The binder covers a patch of helices, strands and loops on an excisionase family DNA binding protein from Streptomycetaceae. The patch carries several arginines among threonines, tyrosines and glutamates.

Target sequence: MSVMSHHGAEAAAPVLYRVTEATTVLRLSRTVIYELIRAGRLRTVTEGRTRLVPASAIADYVALLEREAGAGR

Starting antibody Fv: VH: EVQLVESGGGVVQPGRSLRLSCAASGFTSKYHNMHWVRQAPGRGLEWVAVISYTEILKHYVDSVKGRFTISRDNSKNTLYLQMNSLRAEDTAVYFCASDSEGEYEQIEYWGQGTLVTVSS VL: DIQMTQSPSSLSASVGDRVTITCRASQSISNLLNWYQQKPGKAPNLLIFAASKLQSGVPSRFSGSGSGTEFTLTISSLQPEDFAAYYCLQDFEPPETFGQGTRLEIK

Computed backbone of the complex, before any changes:
């Protein structure tokens, strides 16, 4: 993921990821990623035949985990 | 139709460098991972490296780490493999390959390969 | 790294025979296993992906099965064009790894 924080002029970070890229971003196995998709915990979109993971879906998944951790305490 | 054409192979002495190129065309989507796969004469296939479209995913087989660098120029639809400190065991046909545009991202498209020979 | 052990290393068979080739993974790879065919002097061709899904254009005599650590490629009735080398490839995690291959020869 490329971040342009020092310049503020352009967001270079990808907005859509391949599933294998999502494993890198989230540090999770492909098996776990597919399980999250099947369970509806990680959103995907389709462009043509290509399944992609939006950056916003990754952010929403992290937020979901934070809510669940707070509810457990 | 997807076409992958490798170039840059040749005969070199151990310790020298080569740069392979792979010109890609015919994709209907830009979201594809690109791979190098090699095959030593009379031997099986060996996966070498991958790079994703965004380049956040890069991985190498252990035997080439620190010596080989995978890169891509998306404006030219070209994949590269920079091979430094070449050894005799790097002798192989090197295939450029790309994944499916589908959900499972399996390697689907292949070039015809370029031969690299490392010998004294 | 995940080791893929392919068997047999070579196999002799006749046109019309049913053949089975097996790959075993050193750890579970779910269904993330692909099968390739390679004829001499040519690039590999994809046959099966995700353990059991038939690639477009591949004859239905090819089938794949398995998940976890054990996978099979079956050719139900060999044709003359099927005499080739066959490889499995795990793409569960990098580095991706091929089995050592199976040479299928005419008897």
């Amino acid at each position: 993921m490329s971040v342009m924080s020092h310049h503020g002029a352009e967001a270079a970070a990808p907005v859509l990821y391949r599933v294998t890229e999502a494993t890198t971003v989230l540090r999770l196995s492909r098996t776990v990623i597919y399980e999250l998709i099947r369970a509806g915990r990680l959103r995907t979109v389709t462009e043509g035949r290509t399944r992609l993971v939006p950056a916003s879906a990754i952010a929403d998944y992290v937020a979901l985990l934070e809510r669940e951790a707070g509810a457990g305490r | 139709e997807v076409q992958l054409v490798e170039s840059g192979g040749g005969v070199v002495q151990p310790g020298r460098s080569l740069r392979l190129s792979c010109a890609a065309s015919g994709f209907t989507s830009k979201y594809h991972n690109m791979h190098w796969v090699r095959q030593a004469p009379g031997r099986g296939l060996e996966w070498v490296a991958v790079i994703s479209y965004t380049e956040i995913l890069k991985h190498y087989v252990d035997s080439v780490k620190g010596r080989f660098t995978i890169s891509r120029d998306n404006s030219k639809n070209t994949l590269y493999l920079q091979m430094n400190s070449l050894r005799a065991e790097d002798t192989a046909v090197y295939f450029c390959a790309s994944d499916s545009e589908g959900e499972y991202e399996q390697i689907e498209y292949w070039g015809q390969g370029t031969l690299v020979t490392v010998s004294s | 790294d995940i080791q893929m052990t392919q068997s047999p290393s070579s196999l002799s068979a006749s046109v019309g025979d049913r053949v089975t080739i097996t790959c075993r993974a050193s750890q579970s790879i779910s269904n993330l296993l692909n099968w390739y065919q390679q004829k001499p002097g040519k690039a590999p061709n994809l046959l099966i992906f995700a353990a059991s899904k038939l690639q477009s254009g591949v004859p239905s005599r090819f089938s794949g099965s398995g998940s976890g650590t054990e996978f099979t490629l079956t050719i139900s009735s060999l044709q003359p064009e099927d005499f080739a080398a066959y490889y499995c490839l795990q793409d569960f995690e990098p580095p991706e790894t091929f089995g050592q291959g199976t040479r299928l020869e005419i008897k």

Every structure and binding outcome here comes from computation, not measurement. Numbering runs sequentially along each chain. Each mutant is built on and compared with the reference, the best design so far.

## Mutant 1

The swaps are arginine in place of heavy-chain Asn33, phenylalanine in place of heavy-chain Tyr53, isoleucine in place of heavy-chain Gly102 and threonine in place of light-chain Ser30. Asn33 hydrogen-bonds to target Thr20; the others only graze the target.

Here's what these swaps do: they lower predicted affinity. Light-chain Thr30 gains a hydrogen bond to target Thr31, but heavy-chain Arg33 sits near target Arg30, and heavy-chain Glu103 loses its salt bridge to target Arg51. Repulsion between the arginines may contribute.

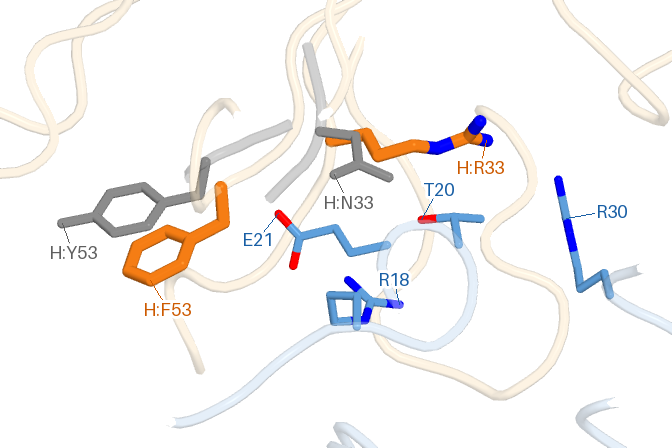
Arginine in place of heavy-chain Asn33 and phenylalanine in place of Tyr53, old side chains gray and new orange, with target Thr20, Glu21 and Arg30 in blue. Here and below, any dashes link polar atoms that lie close in one sampled model; the text follows the consensus of the predictions, so the two can differ.

## Mutant 2

Phenylalanine goes in place of heavy-chain Thr54, which rests against target Pro14 and hydrogen-bonds to target Glu21 through side chain and backbone.

With this swap, the binder is predicted to bind more loosely. The ring keeps the packing and backbone bond but has no hydroxyl for the carboxylate, a likely cause. Heavy-chain Glu101 also loses its salt bridge to target Arg49.

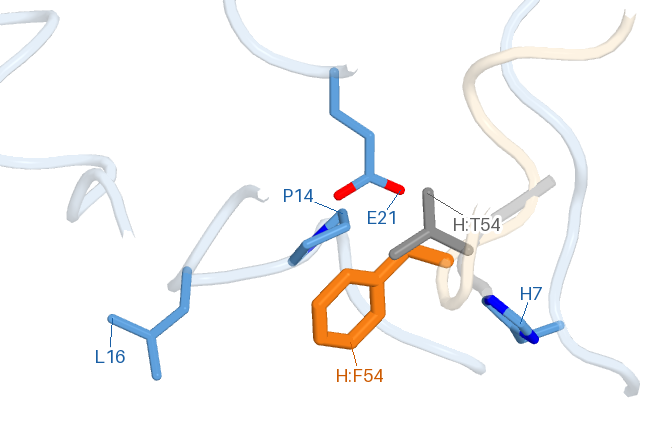
Phenylalanine in place of heavy-chain Thr54, with target Pro14 and Glu21.

## Mutant 3

Aspartate goes in place of light-chain Phe92, which only brushes target Arg30 and Thr31.

The swap is expected to make the binder more potent, and this mutant becomes the reference. Asp92 makes a backbone-to-backbone hydrogen bond with target Arg30 and bonds to the backbone and side chain of target Thr31, which light-chain Ser30 now also engages. A small acceptor probably suits this helix start better than a ring.

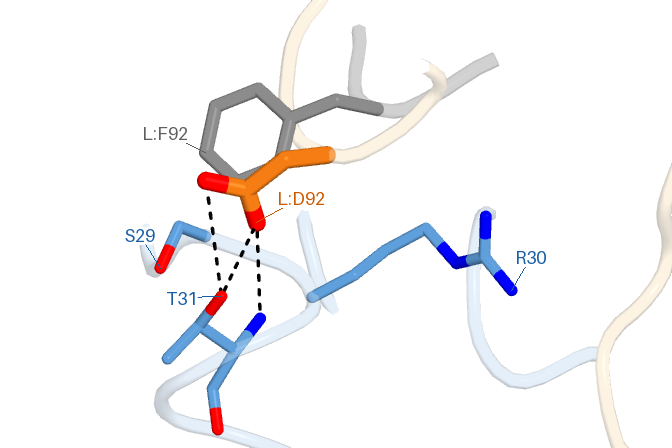
Aspartate in place of light-chain Phe92, with target Arg30 and Thr31.

## Mutant 4

The heavy chain takes threonine in place of Ser29, arginine in place of Tyr31, leucine in place of Tyr53 and serine in place of His59. Tyr31 lies against target Arg18, Glu47, Thr50 and Leu52; the rest are peripheral.

Swapping these in leaves a far weaker predicted binder, with no reliable placement on the target. Trading a ring for a positive charge beside target Arg18 is a plausible cause, though not isolated.

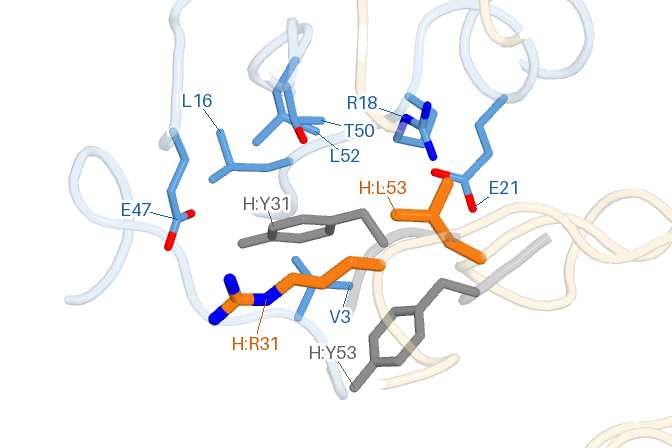
Arginine in place of heavy-chain Tyr31 and leucine in place of Tyr53, overlaid on the earlier pose with target Arg18, Glu21 and Glu47.

## Mutant 5

Asparagine goes in place of heavy-chain His32, which skims target Arg18.

Here's what that does: predicted affinity stays about the same, and the reference stands. Asn32 is just as marginal a contact, which suggests this position contributes little.

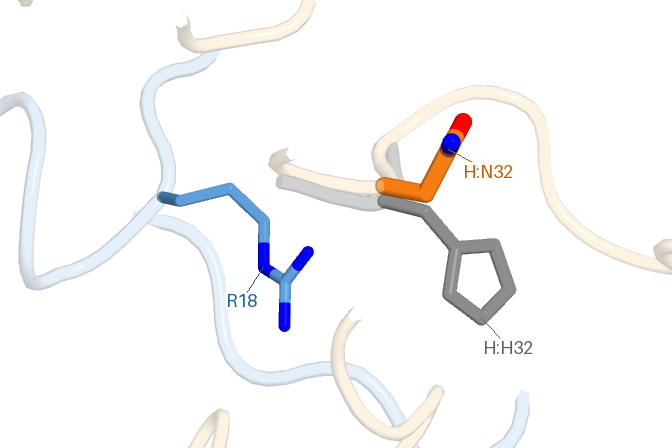
Asparagine in place of heavy-chain His32, with target Arg18.

## Mutant 6

The heavy chain takes threonine in place of Ser100 and lysine in place of Glu105; the light chain, threonine in place of Ile29 and glutamate in place of Asp91. Ser100's backbone bonds to target Arg18, and Ile29 grazes target Thr31. Glu105 and Asp91 form salt bridges with target Arg18 and Arg30, respectively.

Once these swaps are made, modelled binding is far looser, and the pose is too uncertain to read. Reversing a charge beside target Arg18 is the leading suspect.

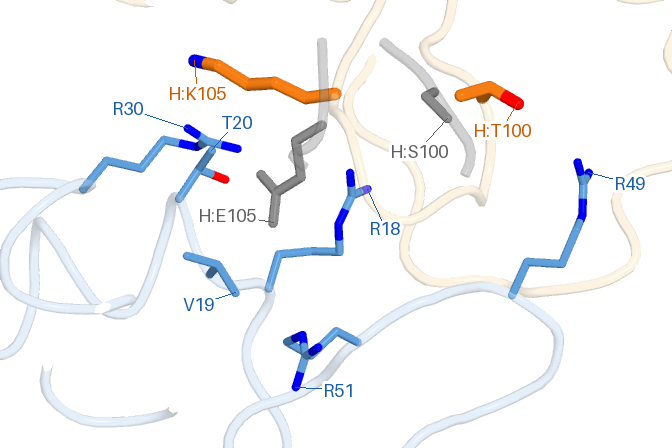
Lysine in place of heavy-chain Glu105 and threonine in place of Ser100, with target Arg18, Val19 and Thr20.

## Mutant 7

Glutamate in place of Ser52, serine in place of Tyr53 and aspartate in place of Glu105, all heavy-chain, join lysine in place of light-chain Asp92. Ser52 hydrogen-bonds to target Glu21, which Tyr53 brushes. Glu105 holds target Arg18, Val19 and Thr20, and Asp92 holds target Arg30 and Thr31.

Together they are predicted to render the binder far less potent, with no trustworthy pose. Like charges may be responsible: Glu52 would face target Glu21, and Lys92 target Arg30.

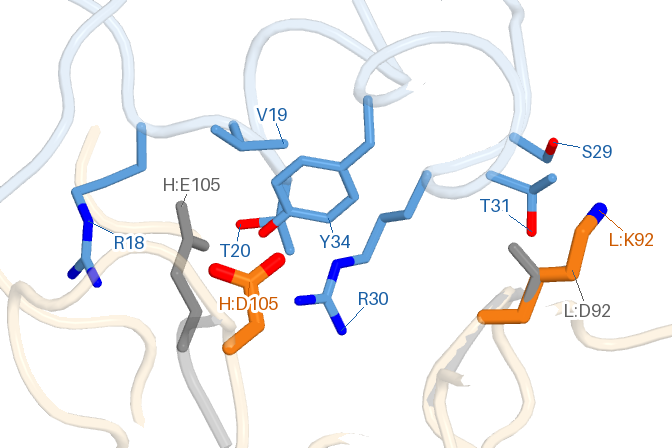
Aspartate in place of heavy-chain Glu105 and lysine in place of light-chain Asp92, overlaid on the earlier pose with target Arg18, Arg30 and Thr31.

## Mutant 8

Phenylalanine goes in place of heavy-chain Ile56, which leans on target Tyr17 and Glu21.

Swapping it in leaves an about equally good predicted binder, so isoleucine stays. The ring reaches target Ala13, Pro14 and Val25, but heavy-chain Asn33 and Thr54 give up hydrogen bonding to target Thr20 and, through the backbone, Glu21, respectively. Gains and losses may cancel.

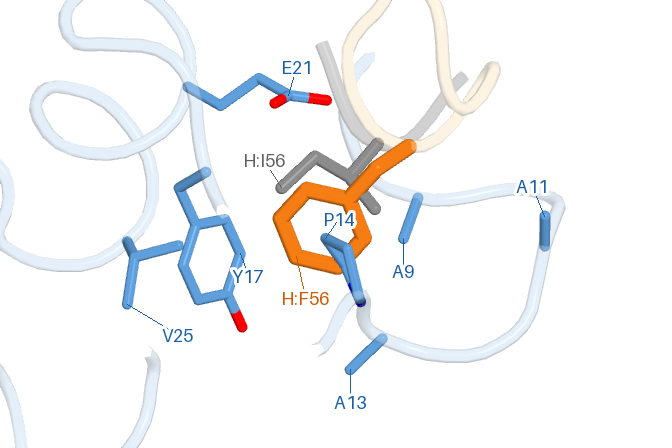
Phenylalanine in place of heavy-chain Ile56, the old binder overlaid on the new pose, with target Pro14, Tyr17 and Val25.

## Mutant 9

The heavy chain takes methionine in place of Ile56 and tryptophan in place of Asp99; the light chain, aspartate in place of Ser30 and serine in place of Asp92. Ile56 contacts target Tyr17, Asp99 pairs with target Arg18, and both light-chain residues bond to target Thr31.

Here's the effect: predicted affinity falls sharply. Trp99 lies against target Arg18 without a salt bridge, and Ser92 lacks the backbone bond to target Arg30. These losses apparently outweigh Met56's wider packing and a new bridge from Asp30 to target Arg38.

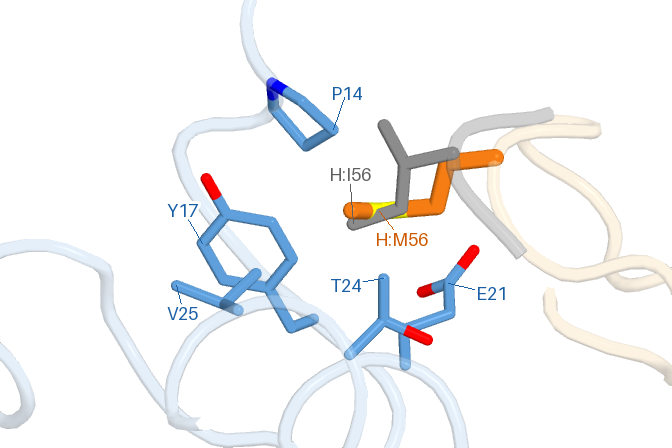
Methionine in place of heavy-chain Ile56, with target Tyr17, Thr24 and Val25.

## Mutant 10

Asparagine in place of Ser100, leucine in place of Glu101 and aspartate in place of Glu105, all heavy-chain, accompany isoleucine in place of light-chain Ser30. Ser100 and Glu105 engage target Arg18, Glu101 pairs with target Arg49, and Ser30 bonds to target Thr31.

With these in, the binder is expected to bind far more loosely, and no dependable pose emerges. Removing one acid and shortening another could undo the loop's fit to the target's arginines.

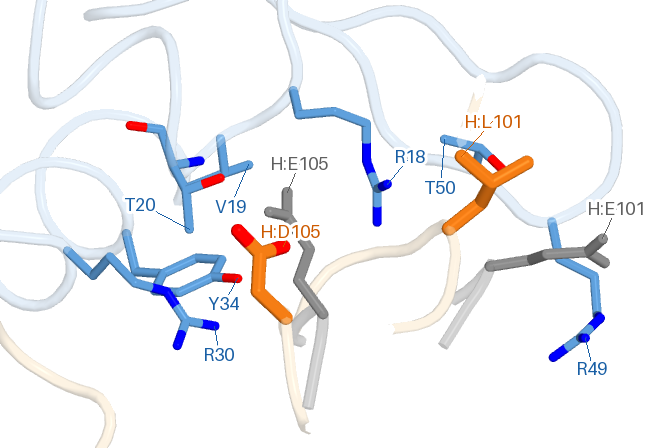
Aspartate in place of heavy-chain Glu105 and leucine in place of Glu101, overlaid on the earlier pose with target Arg18 and Arg49.

## Mutant 11

The heavy chain takes leucine in place of Ile56, isoleucine in place of Leu57, arginine in place of Tyr104 and aspartate in place of Glu105. Ile56 touches target Tyr17, Leu57 target Thr20, and Tyr104 target Arg30 and Tyr34. Glu105 reaches the backbone of target Val19 and Thr20.

The set renders the binder far less potent in prediction. Asp105 bridges target Arg18 and Arg30 but misses that backbone, hinting that reach matters as well as charge. Leu56 and Arg104 also largely disengage, so the cause may be shared.

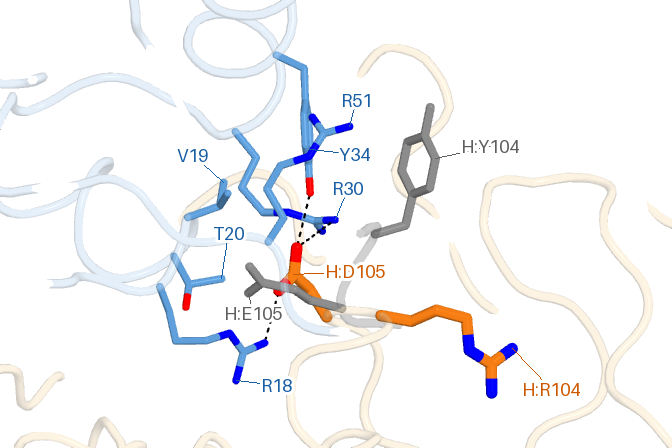
Aspartate in place of heavy-chain Glu105 and arginine in place of Tyr104, with target Arg18, Arg30 and Tyr34.

## Mutant 12

The heavy chain takes isoleucine in place of Tyr31 and phenylalanine in place of Tyr104; the light chain, arginine in place of Ser30 and threonine in place of Asp92. Tyr31 hydrogen-bonds to target Glu47, Tyr104 rests on target Tyr34, and the light-chain pair bond to target Thr31.

Swapping these in leaves a weaker predicted binder. Ile31 loses target Glu47 and Leu52, Phe104 leaves target Tyr34, and neither light-chain replacement bonds to target Thr31. The thinner hydrogen bonding probably contributes.

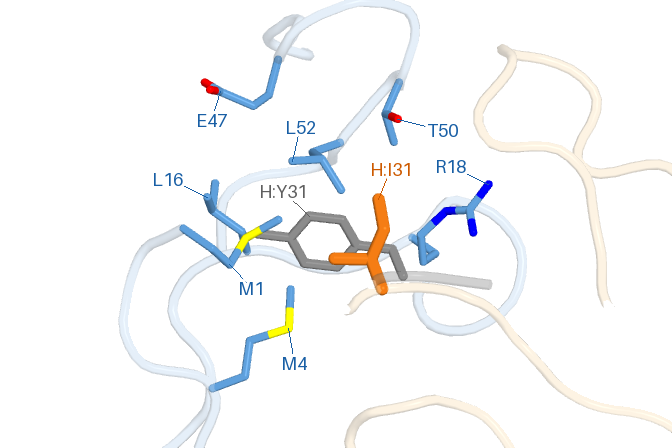
Isoleucine in place of heavy-chain Tyr31, with target Arg18, Glu47 and Leu52.

## Mutant 13

Threonine in place of Asn33, alanine in place of Tyr53 and glutamine in place of Tyr104, all heavy-chain, join glutamine in place of light-chain Leu32. Asn33 bonds to target Thr20, Tyr53 grazes target Glu21, and Tyr104 and Leu32 both contact target Arg30 and Tyr34.

Here's what they do: they raise predicted affinity, and all enter the reference. Gln32 hydrogen-bonds to target Arg30, heavy-chain Glu105 gains a salt bridge to it, and the backbone of heavy-chain Gly102 bonds to target Arg18, although Thr33 loses contact. More polar surroundings for these arginines may explain the gain, but no single swap can be credited.

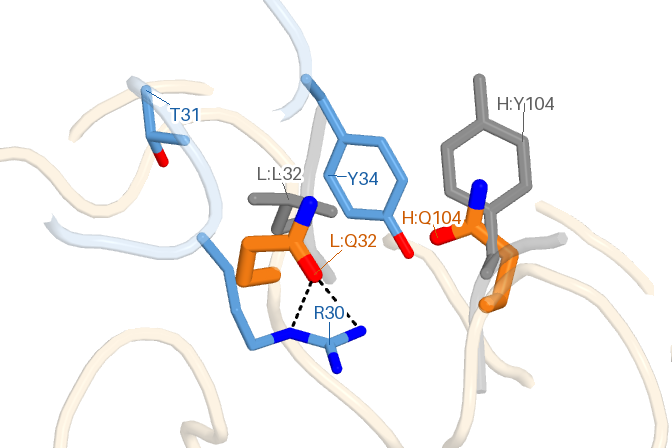
Glutamine in place of both light-chain Leu32 and heavy-chain Tyr104, with target Arg30 and Tyr34.

## Mutant 14

Valine goes in place of heavy-chain Ile56, still seated against target Tyr17 and Glu21.

With valine, the binder is predicted to bind about as before, and the reference is unchanged. Val56 keeps those contacts and adds target Val25, so this spot seems tolerant of a smaller hydrophobic side chain.

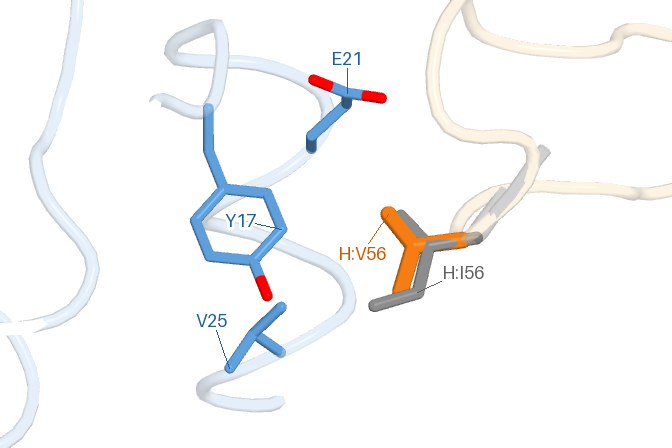
Valine in place of heavy-chain Ile56, with target Tyr17, Glu21 and Val25.

## Mutant 15

The heavy chain takes leucine in place of Met34 and valine in place of Ile56; the light chain, histidine in place of Glu93 and glutamine in place of Pro94. Ile56 meets target Tyr17 and Glu21, Glu93 skims target Ser29, and the others make no lasting contact.

These swaps are expected to render the binder more potent, and all are carried forward. His93 settles against target Ser29, Gln94 brushes target Thr20, and heavy-chain Glu101's backbone bonds to target Arg18. Valine alone changes little, so the gain probably needs at least one other swap, though the contacts don't say which.

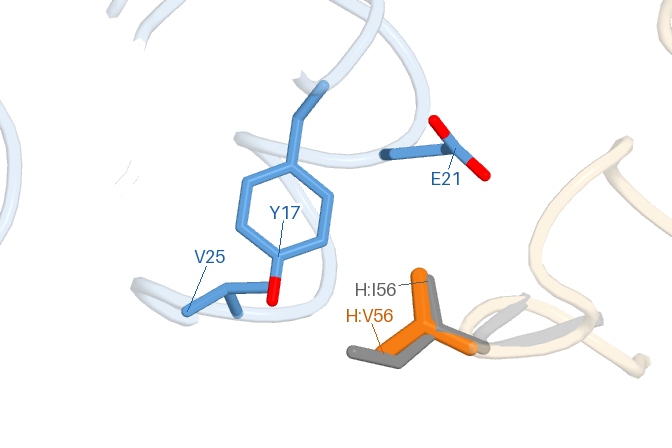
Valine in place of heavy-chain Ile56, beside target Tyr17, Glu21 and Val25.

## Mutant 16

Leucine goes in place of heavy-chain Gln104, whose backbone hydrogen-bonds to target Arg30.

Swapping it in leaves a binder of similar computed strength, so glutamine stays. Leu104 trades that bond for packing against target Tyr34, apparently an even exchange.

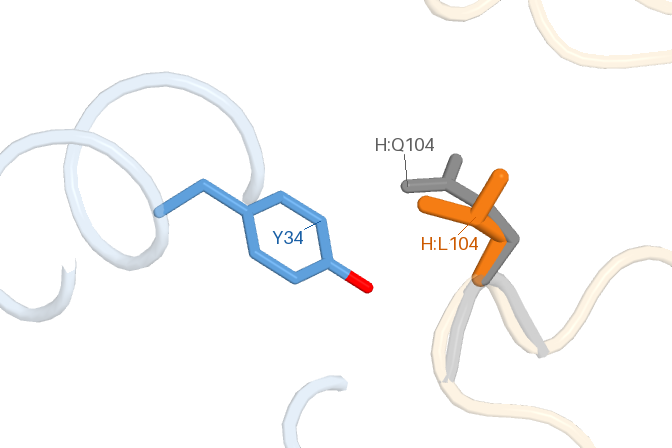
Leucine in place of heavy-chain Gln104, with target Tyr34.

## Mutant 17

Asparagine goes in place of heavy-chain Gln104, shortening the residue that bonds to target Arg30.

Here's the result: predicted affinity is essentially unchanged, and the reference stands. The bond survives, presumably because it uses the backbone, though heavy-chain Glu103 stops packing against target Arg51.

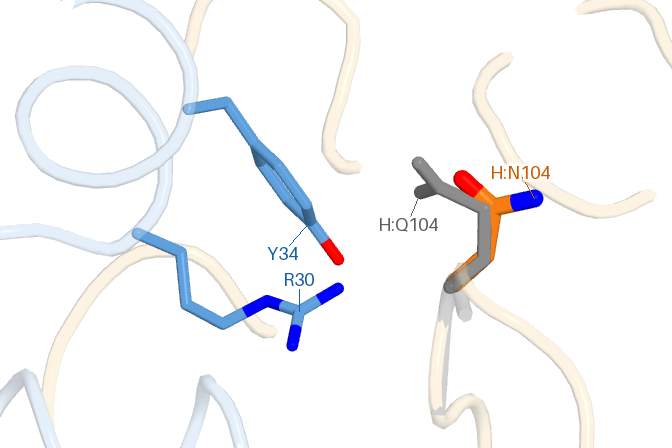
Asparagine in place of heavy-chain Gln104, with target Arg30 and Tyr34.

## Mutant 18

Leucine in place of Tyr31, asparagine in place of Asp99 and lysine in place of Gln104, all heavy-chain, join serine in place of light-chain Asp92. Tyr31 bonds to target Glu47, Asp99 pairs with target Arg18, and Gln104 and Asp92 bond to target Arg30.

Once these are in, modelled binding is far looser, with no credible pose. Removing acids and adding a lysine likely suits this arginine-rich surface poorly.

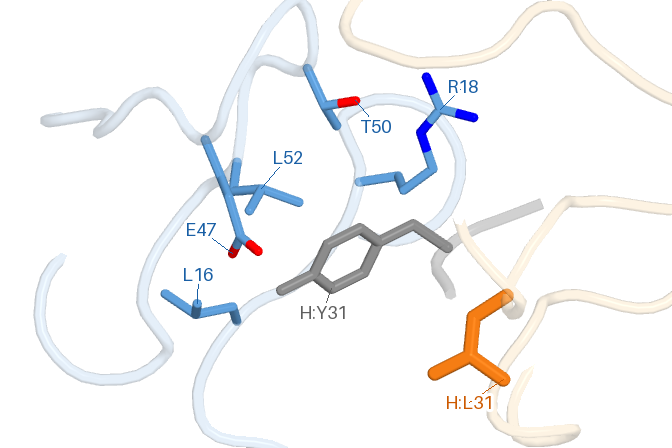
Leucine in place of heavy-chain Tyr31, overlaid on the earlier pose with target Arg18, Glu47 and Leu52.

## The final design and what the target wants

Mutant 15 is the best overall, with a confidently modelled interface and far better predicted binding than the start. It carries heavy-chain Thr33, Leu34, Ala53, Val56 and Gln104, and light-chain Gln32, Asp92, His93 and Gln94.

Final sequence: VH: EVQLVESGGGVVQPGRSLRLSCAASGFTSKYHTLHWVRQAPGRGLEWVAVISATEVLKHYVDSVKGRFTISRDNSKNTLYLQMNSLRAEDTAVYFCASDSEGEQEQIEYWGQGTLVTVSS VL: DIQMTQSPSSLSASVGDRVTITCRASQSISNQLNWYQQKPGKAPNLLIFAASKLQSGVPSRFSGSGSGTEFTLTISSLQPEDFAAYYCLQDDHQPETFGQGTRLEIK

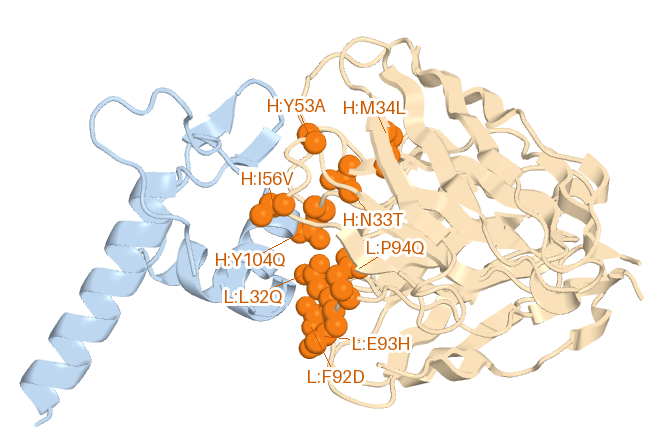
The final complex, target pale blue and binder pale orange, with side chains that differ from the start as orange spheres.

The predictions favor an acidic heavy-chain CDR3: Asp99 facing target Arg18, Glu101 facing target Arg49 and Glu103 facing target Arg51. Heavy-chain position 105 appears to need glutamate, which bridges target Arg18 and Arg30 while reaching the backbone of target Val19 and Thr20. None of these acids is swapped alone, so their individual importance is inferred.

Around that loop, the predictions favor aspartate at light-chain 92 for target Thr31, small hydroxyl side chains at heavy-chain 52 and 54 for target Glu21, and tyrosine at heavy-chain 31 for target Glu47 and Leu52. There is more freedom at heavy-chain 56 (isoleucine, valine or phenylalanine) and 104 (glutamine, asparagine or leucine). They disfavor a ring in place of heavy-chain Thr54, and combinations that remove or shorten the contacting acids or put positive charge beside the target's arginines.